The starting design is a nanobody set against a Gp16 family phage-associated protein from Pseudomonadota.

Target: MSALTKPIRSPEEVRADFERRGKTIRQFAREIGVSDRIVYEVLRGRFKGRRGQAHKAAVLLGLKDGVVEE

Starting binder: EVKLVESGGGLVQPGGSLRLSCAASGSSISLPAMGWYRQTPGKQRDLVADILDSGDTAYGDSVKGRFTISRDNTKNTVYLQMNSLKPEDTAVYYCYGMSFTAREYWGQGTQVTVSS

Backbone model:
Amino acid sequence: MSALTKPIRSPEEVRADFERRGKTIRQFAREIGVSDRIVYEVLRGRFKGRRGQAHKAAVLLGLKDGVVEE
Amino acid sequence: EVKLVESGGGLVQPGGSLRLSCAASGSSISLPAMGWYRQTPGKQRDLVADILDSGDTAYGDSVKGRFTISRDNTKNTVYLQMNSLKPEDTAVYYCYGMSFTAREYWGQGTQVTVSS
């Protein structure tokens, strides 16, 4: 098992990465199968009460350590 | 470069209403997420309401049922109708936008004061 010790990124760092790469939020949302709303909320630090899509987005963006199992 | 300009703040009595407007100018950049945050001294900015270009809306718990957000995508303008205002709504209200590439934009803020 790879004990991935990925650094947790701040929302600010993640947002800067989107801009630096020119990647759109819509493009990312489609790639990982979540709604645009979820990605916008995750990027703004609003995870409370959310499961599935918010967890998936947060982990894949590097904002949260975790496993995406669905 | 995108510039957010707020208007409509002011002094109002409890139970009164105000309508805030925020226009995005100086750019052809579409802002798929626009909204309003508010801040009192010494506290973090709190979400009041936001709206996506799809029309999807979200509200802070303390304003649900009293505030309504809307937008005119043809003018890149967002509005906040604030009804049944209370003293605890007193704050600086900031227009907020996020671009398709997650760049954040903030307005200069407009003071809303609810006092008898």

Residues are numbered sequentially along each chain, without an antibody scheme. All structures and outcomes here are computed rather than measured, and real binding may differ.

The binder's CDR3 lies along the target's Arg15 to Ile25, with Met98 reaching across to Tyr40, Leu43 and Arg44. In CDR2, Asp50, Asp53 and Asp56 pair with the target's arginines, while Pro32 and Ala33 of CDR1 rest against its Tyr40. Each variant is compared with its parent, the best design up to that point, and all mutations are in the binder.

## Variant 1: S99N

Q: Does S99N give better predicted affinity than the parent has?

A: No, about equal. Serine and asparagine both only graze the target's Ile25 and Tyr40, so this modest polar swap seems to matter little. The parent stays.

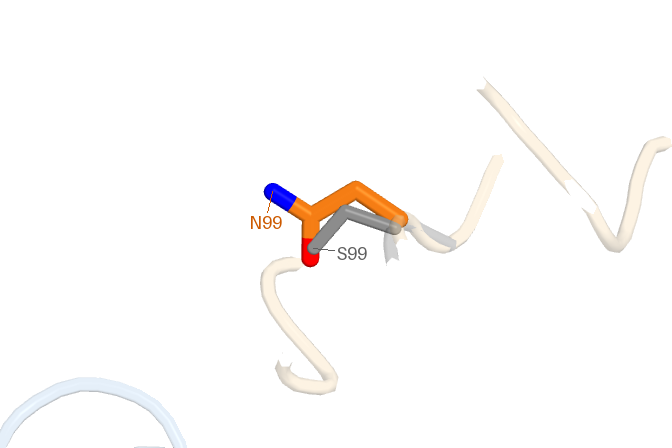
S99N, with no target residue near enough to draw; close-ups show old side chains in gray, new ones in orange and target residues in blue. Dashes in these pictures mark polar contacts in a single prediction; the text goes by what most predictions agree on, which may be fewer bonds.

## Variant 2: A33D/F100D

Q: Determine whether predicted binding rises after A33D/F100D.

A: Yes, it rises. Asp33 keeps alanine's contact with the target's Tyr40 and adds a salt bridge to Arg44, though the binder's Met98 loses touch with that arginine. Asp100 retains phenylalanine's contact with the target's Thr24 and its backbone hydrogen bond to Ile25. Extra negative charge plausibly suits this arginine-rich surface, but the pair shares the credit. This becomes the parent.

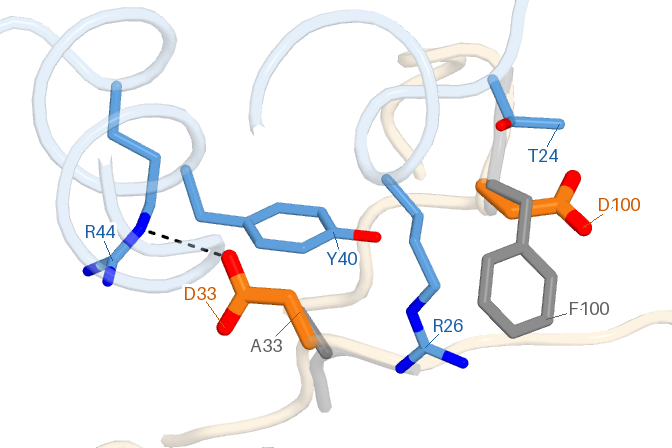
A33D/F100D with the target's Thr24, Arg26, Tyr40 and Arg44.

## Variant 3: D100L/E104W

Q: Is D100L/E104W expected to bind more tightly or more loosely than the parent?

A: Far more loosely. Leu100 keeps the backbone bond but leaves the target's Thr24. Trp104 touches the target's Arg15 and Arg44, yet cannot replace glutamate's salt bridge to Arg15. The binder's Thr101 also loses its backbone bond to the target's Glu19. Greasy bulk seems a poor trade for these acids, and neither mutation is kept.

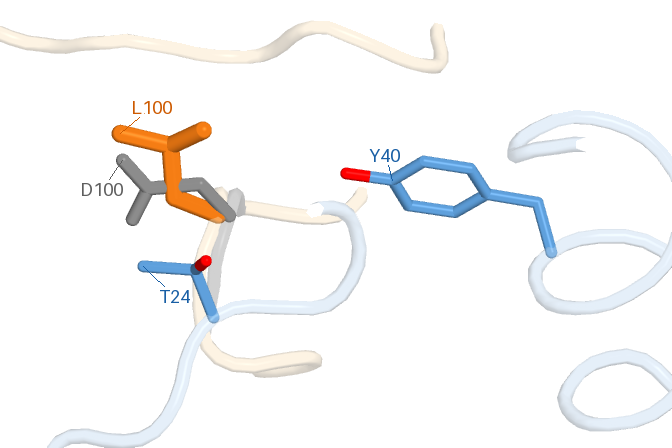
D100L with the target's Thr24 and Tyr40.

## Variant 4: Y96M

Q: Predict the consequence of Y96M for target engagement.

A: Probably weaker engagement. Met96 still meets the target's Arg44, but a flexible chain may support the flat guanidinium group less well than a ring does. The binder's Pro32 and Glu104 also lose packing against the target's Tyr40 and Arg15, respectively. Tyr96 stays.

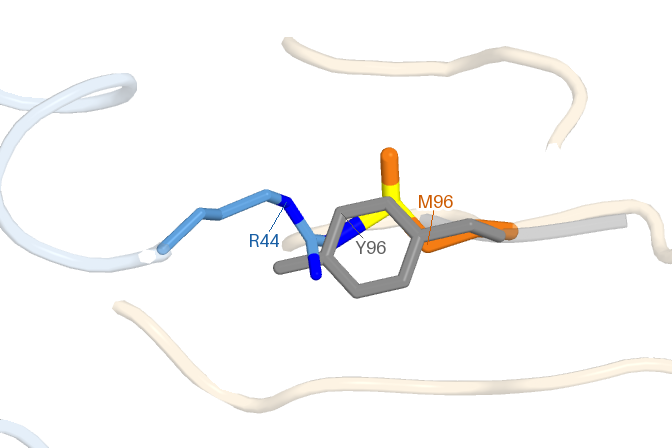
Y96M with the target's Arg44.

## Variant 5: D33T/D50N/Y59V

Q: Is it true that D33T/D50N/Y59V leaves predicted binding unaffected?

A: No, it drops sharply. Thr33 keeps the target's Tyr40 but loses the salt bridge to Arg44. Asn50 trades bridges to the target's Arg37 and Arg44 for a hydrogen bond to Arg37, and Val59 gives up a faint contact with Arg46. Neutralizing two acids is the likely cause. The parent stands.

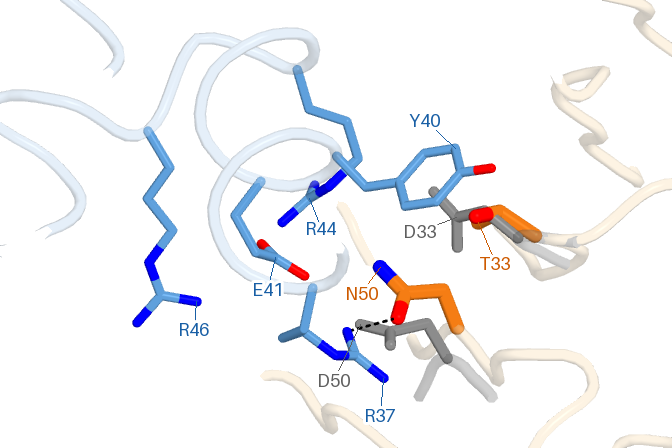
D33T/D50N with the target's Arg37, Tyr40, Glu41, Arg44 and Arg46.

## Variant 6: A58S/Y96E/S99F

Q: Could you check whether A58S/Y96E/S99F makes a stronger predicted partner?

A: It makes a far weaker one. The variant cannot be placed reliably, so its contacts offer no explanation. In the parent, Ala58 and Ser99 only brush the target, whereas Tyr96 lies against the target's Arg44. Losing that ring may contribute. All three mutations are dropped.

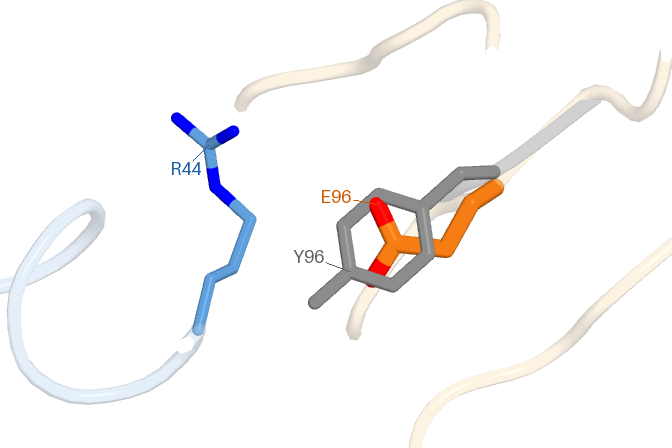
Y96E, overlaid on the parent's pose, with the target's Arg44.

## Variant 7: L52W/T57E/R103Y

Q: Does L52W/T57E/R103Y improve predicted affinity?

A: No, affinity is poorer. Trp52 adds the target's Glu41 to leucine's contacts with Arg37 and Tyr40, but the binder's Asp50 and Asp56 lose bonds to Arg37, and Asp53 loses its bridge to Arg26. The larger ring may crowd CDR2. Position 57 stays marginal, while Tyr103 touches the target's Glu19 without arginine's salt bridge. The parent remains.

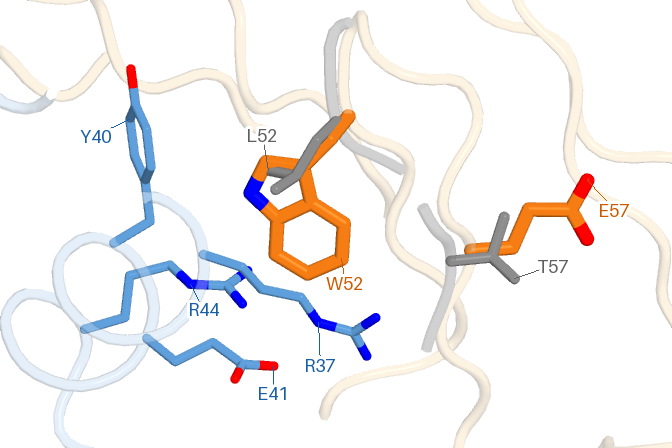
L52W/T57E with the target's Arg37, Tyr40, Glu41 and Arg44.

## Variant 8: D56R/Y96D/S99K

Q: Determine whether modelled binding rises after D56R/Y96D/S99K.

A: No, it falls steeply, and no dependable binding geometry emerges. Asp56 had paired with the target's Arg37, which an arginine would be expected to repel. The variant also removes the Tyr96 ring and adds a lysine near a positive surface, so the blame cannot be divided. It is set aside.

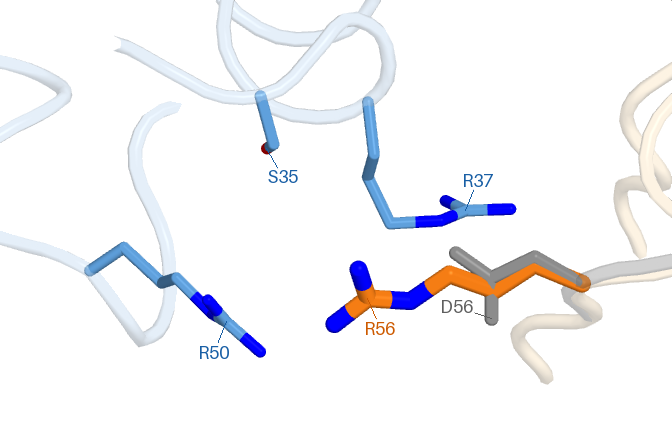
D56R, overlaid on the parent's pose, with the target's Ser35, Arg37 and Arg50.

## Variant 9: D56S

Q: Is the D56S variant predicted to hold the target more tightly or more loosely?

A: More tightly. Ser56 keeps the backbone hydrogen bond to the target's Arg37 and replaces the salt bridge with another hydrogen bond, while the binder's Asp53 loses its bridge to Arg26. The contacts alone do not explain the gain. With the binder's Asp50 already pairing with Arg37, a small neutral hydroxyl may fit better than a second acid. This is the new parent.

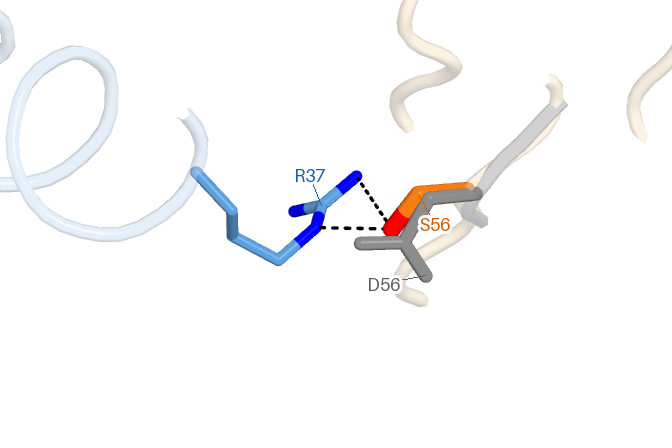
D56S with the target's Arg37.

## Variant 10: D33R/D50N

Q: Predict what D33R/D50N does to target engagement.

A: Probably much weaker engagement. Arg33 still touches the target's Tyr40 but puts positive charge where an acid had paired with Arg44. Asn50 again exchanges two salt bridges for a hydrogen bond to the target's Arg37. Bridges gained from the binder's Asp53 to Arg26 and Glu104 to Arg44 apparently cannot compensate. Both aspartates stay.

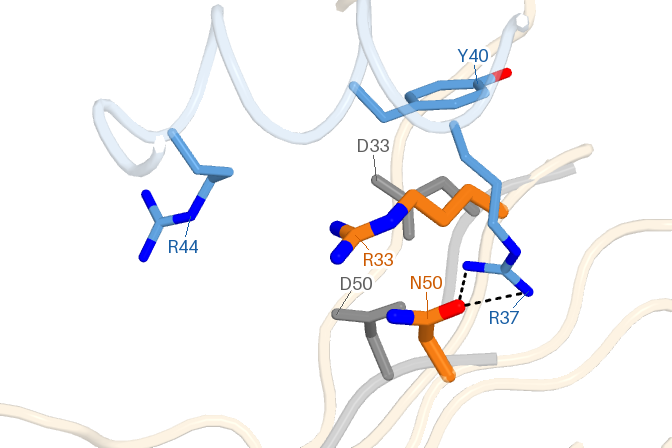
D33R/D50N with the target's Arg37, Tyr40 and Arg44.

## Variant 11: E104D

Q: Is it true that E104D leaves predicted binding unaffected?

A: Yes, essentially. The shorter acid preserves the salt bridge to the target's Arg15 and gives up packing against it, which the binder's Met98 picks up. Charge seems to matter more than length here. The parent keeps Glu104.

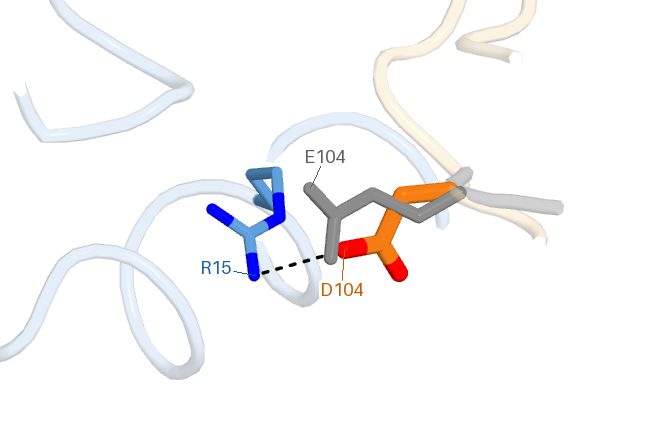
E104D with the target's Arg15.

## Variant 12: T57D/D100E/A102D

Q: Could you check whether T57D/D100E/A102D gives the target a stronger partner in the prediction?

A: No, a much weaker one, whose placement is uncertain. In the parent, Thr57 is peripheral and Asp100 binds through its backbone, but Ala102 nestles against the target's Arg15, Phe18 and Ile25. Forcing a charge into that partly hydrophobic spot is a plausible, unisolated cause. Nothing carries forward.

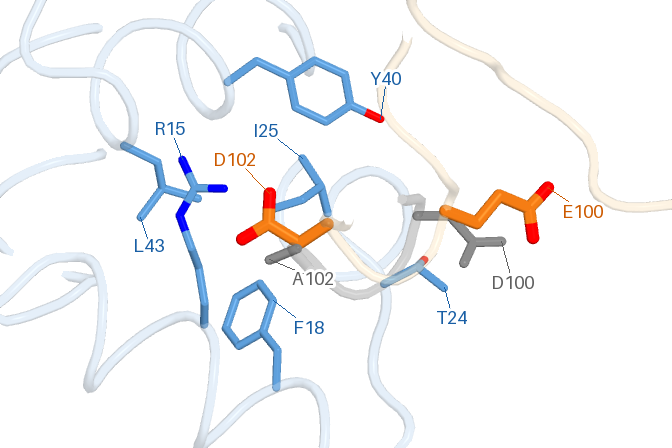
D100E/A102D with the target's Arg15, Phe18, Thr24, Ile25, Tyr40 and Leu43.

## Variant 13: D33V

Q: Does D33V give better computed affinity than the parent has?

A: No, far poorer. Val33 maintains contact with the target's Tyr40 but cannot bridge to Arg44, and the binder's Met98 loses Leu43 while regaining Arg44. This lone mutation shows that aspartate is strongly preferred to valine, perhaps for its charge and unbranched beta carbon. Asp33 stays.

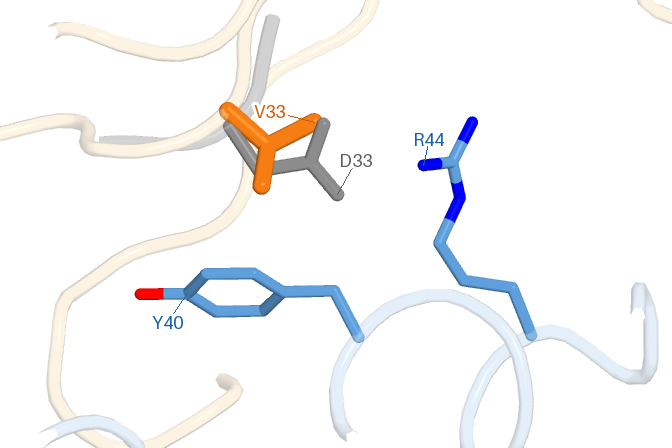
D33V with the target's Tyr40 and Arg44.

## Variant 14: L52W/S56A/R103K

Q: Determine whether predicted binding rises after L52W/S56A/R103K.

A: No, it falls a long way. Trp52 again reaches the target's Glu41, and again the binder's Asp50 loses its bridge to Arg37. Ala56 forfeits both of serine's hydrogen bonds to that arginine. Lys103, despite its charge, touches the target's Glu19 without a salt bridge. The loosened hold on Arg37 probably contributes. The parent is unchanged.

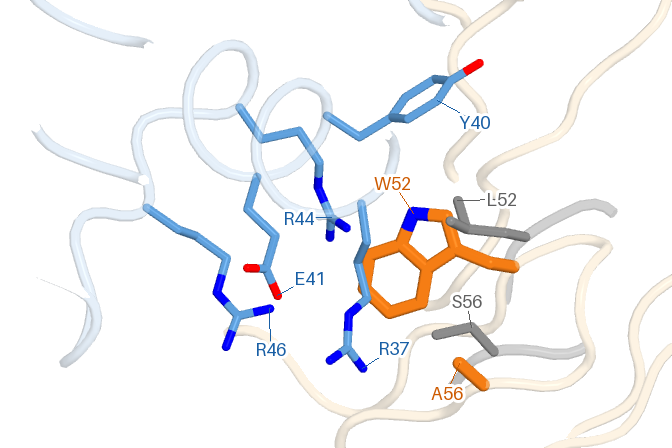
L52W/S56A with the target's Arg37, Tyr40, Glu41, Arg44 and Arg46.

## Variant 15: Y96Q

Q: Is Y96Q expected to bind more tightly or more loosely than the parent?

A: Much more loosely. Gln96 hydrogen-bonds to the target's Arg44 where tyrosine lay against it, and the binder's Pro32 and Met98 lose the target's Tyr40 and Leu43, respectively. Together with Y96M, this suggests that the ring supports the surrounding interface in a way a hydrogen bond cannot. Tyr96 is retained.

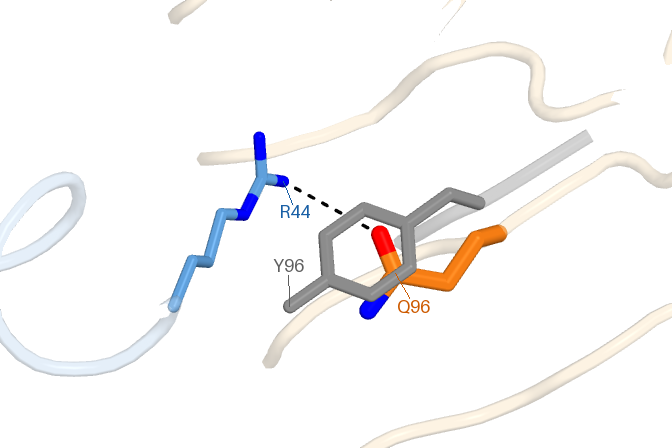
Y96Q with the target's Arg44.

## Variant 16: S99R/D100N/T101A

Q: Predict the consequence of S99R/D100N/T101A for engagement.

A: Probably far weaker engagement, with no trustworthy pose to inspect. In the parent, Asp100 and Thr101 make backbone bonds to the target's Ile25 and Glu19, and Thr101 also touches Gly22. Trimming the threonine might unsettle the loop, and the other two mutations make it more positive. The variant is discarded.

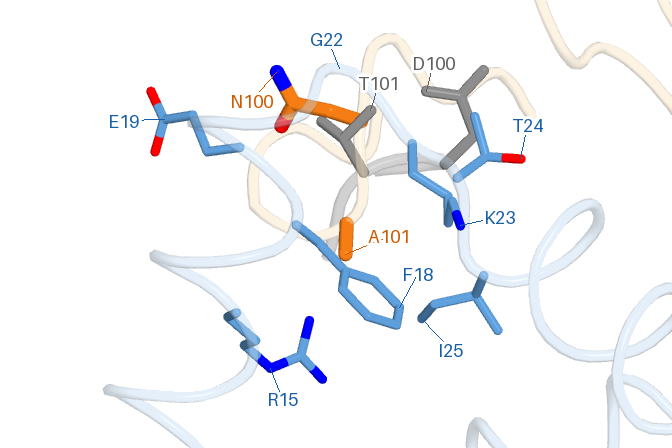
D100N/T101A with the target's Arg15, Phe18, Glu19 and Gly22 through Ile25.

## Variant 17: D50L/S56E

Q: Is it true that D50L/S56E makes no difference to modelled binding?

A: No, binding drops. Leu50 touches the target's Arg44 but loses the salt bridges to it and Arg37. Glu56 supplies a bridge to Arg37 in place of serine's hydrogen bonds. An acid at 56 apparently does not substitute for one at 50. The parent holds.

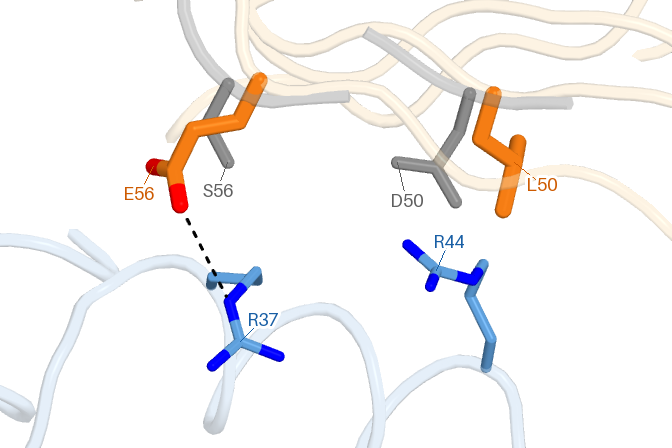
D50L/S56E with the target's Arg37 and Arg44.

## Variant 18: E104T

Q: Could you check whether E104T makes a stronger predicted partner?

A: It makes a weaker one. Thr104 touches the target's Arg15 without a salt bridge, and the binder's Thr101 slips away from Gly22. Since aspartate is tolerated here, the missing charge is the likely reason. Glu104 stays.

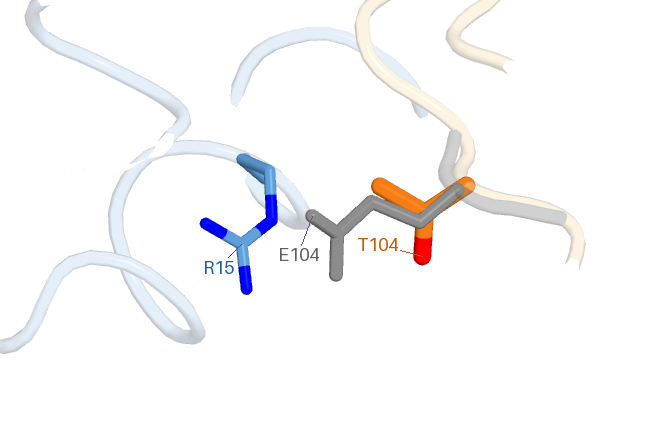
E104T with the target's Arg15.

## Variant 19: S30R/P32M/E104D

Q: Does S30R/P32M/E104D give better predicted affinity than the parent has?

A: Yes, better affinity. Position 30 has no lasting contact before or after, Met32 abandons proline's contact with the target's Tyr40, and Asp104 keeps the bridge to Arg15. The binder's Asp33 and Asp50 lose their bridges to the target's Arg44. Meanwhile, its framework Tyr37 settles against Arg44, Asp50 meets Tyr40, and Asp53 regains Arg26. E104D alone is neutral, which hints at an indirect CDR1 effect, but the contacts do not explain the gain. All three mutations are kept.

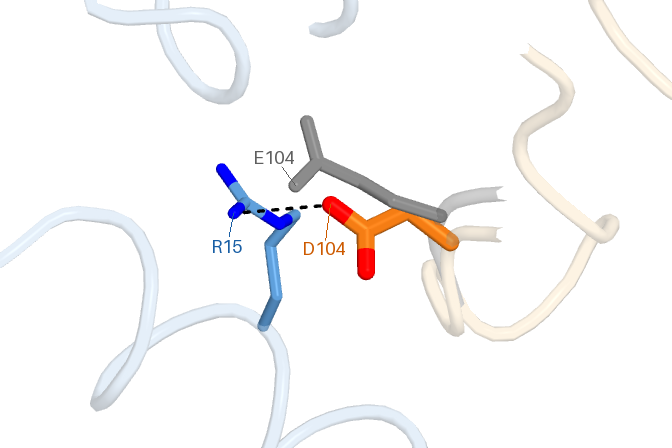
E104D with the target's Arg15.

## What the target wants

Variant 19 is the best design overall, with a confidently modelled interface and far better predicted binding than the start. It carries S30R/P32M/A33D/D56S/F100D/E104D.

Final binder: EVKLVESGGGLVQPGGSLRLSCAASGSSIRLMDMGWYRQTPGKQRDLVADILDSGSTAYGDSVKGRFTISRDNTKNTVYLQMNSLKPEDTAVYYCYGMSDTARDYWGQGTQVTVSS

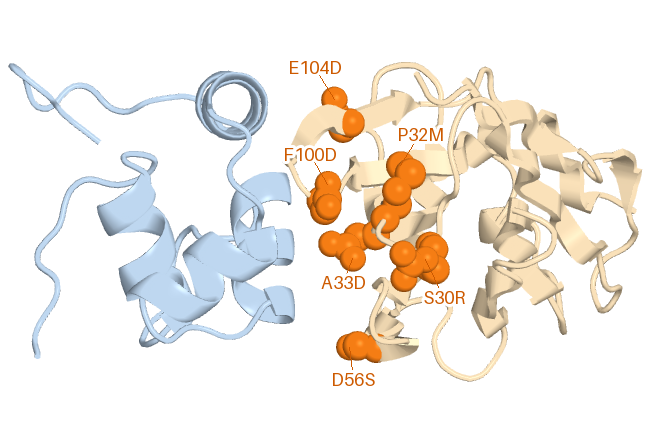
The final complex, with the target pale blue, the binder pale orange and side chains that differ from the start as orange spheres.

The predictions favor well-placed acids against this arginine-rich face. The binder's Asp50 pairs with the target's Arg37 and, in the final design, Arg46, while either aspartate or glutamate at 104 serves Arg15. Aspartate is also favored at 33, beside the target's Tyr40, although its bridge to Arg44 is absent from the final model. At 56, a hydrogen-bonding serine does better than aspartate.

They also favor tyrosine at binder position 96, against the target's Arg44, and the compact Leu52 against Arg37 and Tyr40. The binder's Met98 and Ala102 cover the hydrophobic patch formed by the target's Phe18, Ile25, Tyr40 and Leu43, while positions 100 and 101 anchor CDR3 through backbone bonds.

The changes to avoid, by these predictions, are removing the acids at 33, 50 or 104 and replacing the ring at 96. Tryptophan at 52, charge at 102 and positive residues facing the target's arginines also look unfavorable, though each is seen only alongside other mutations.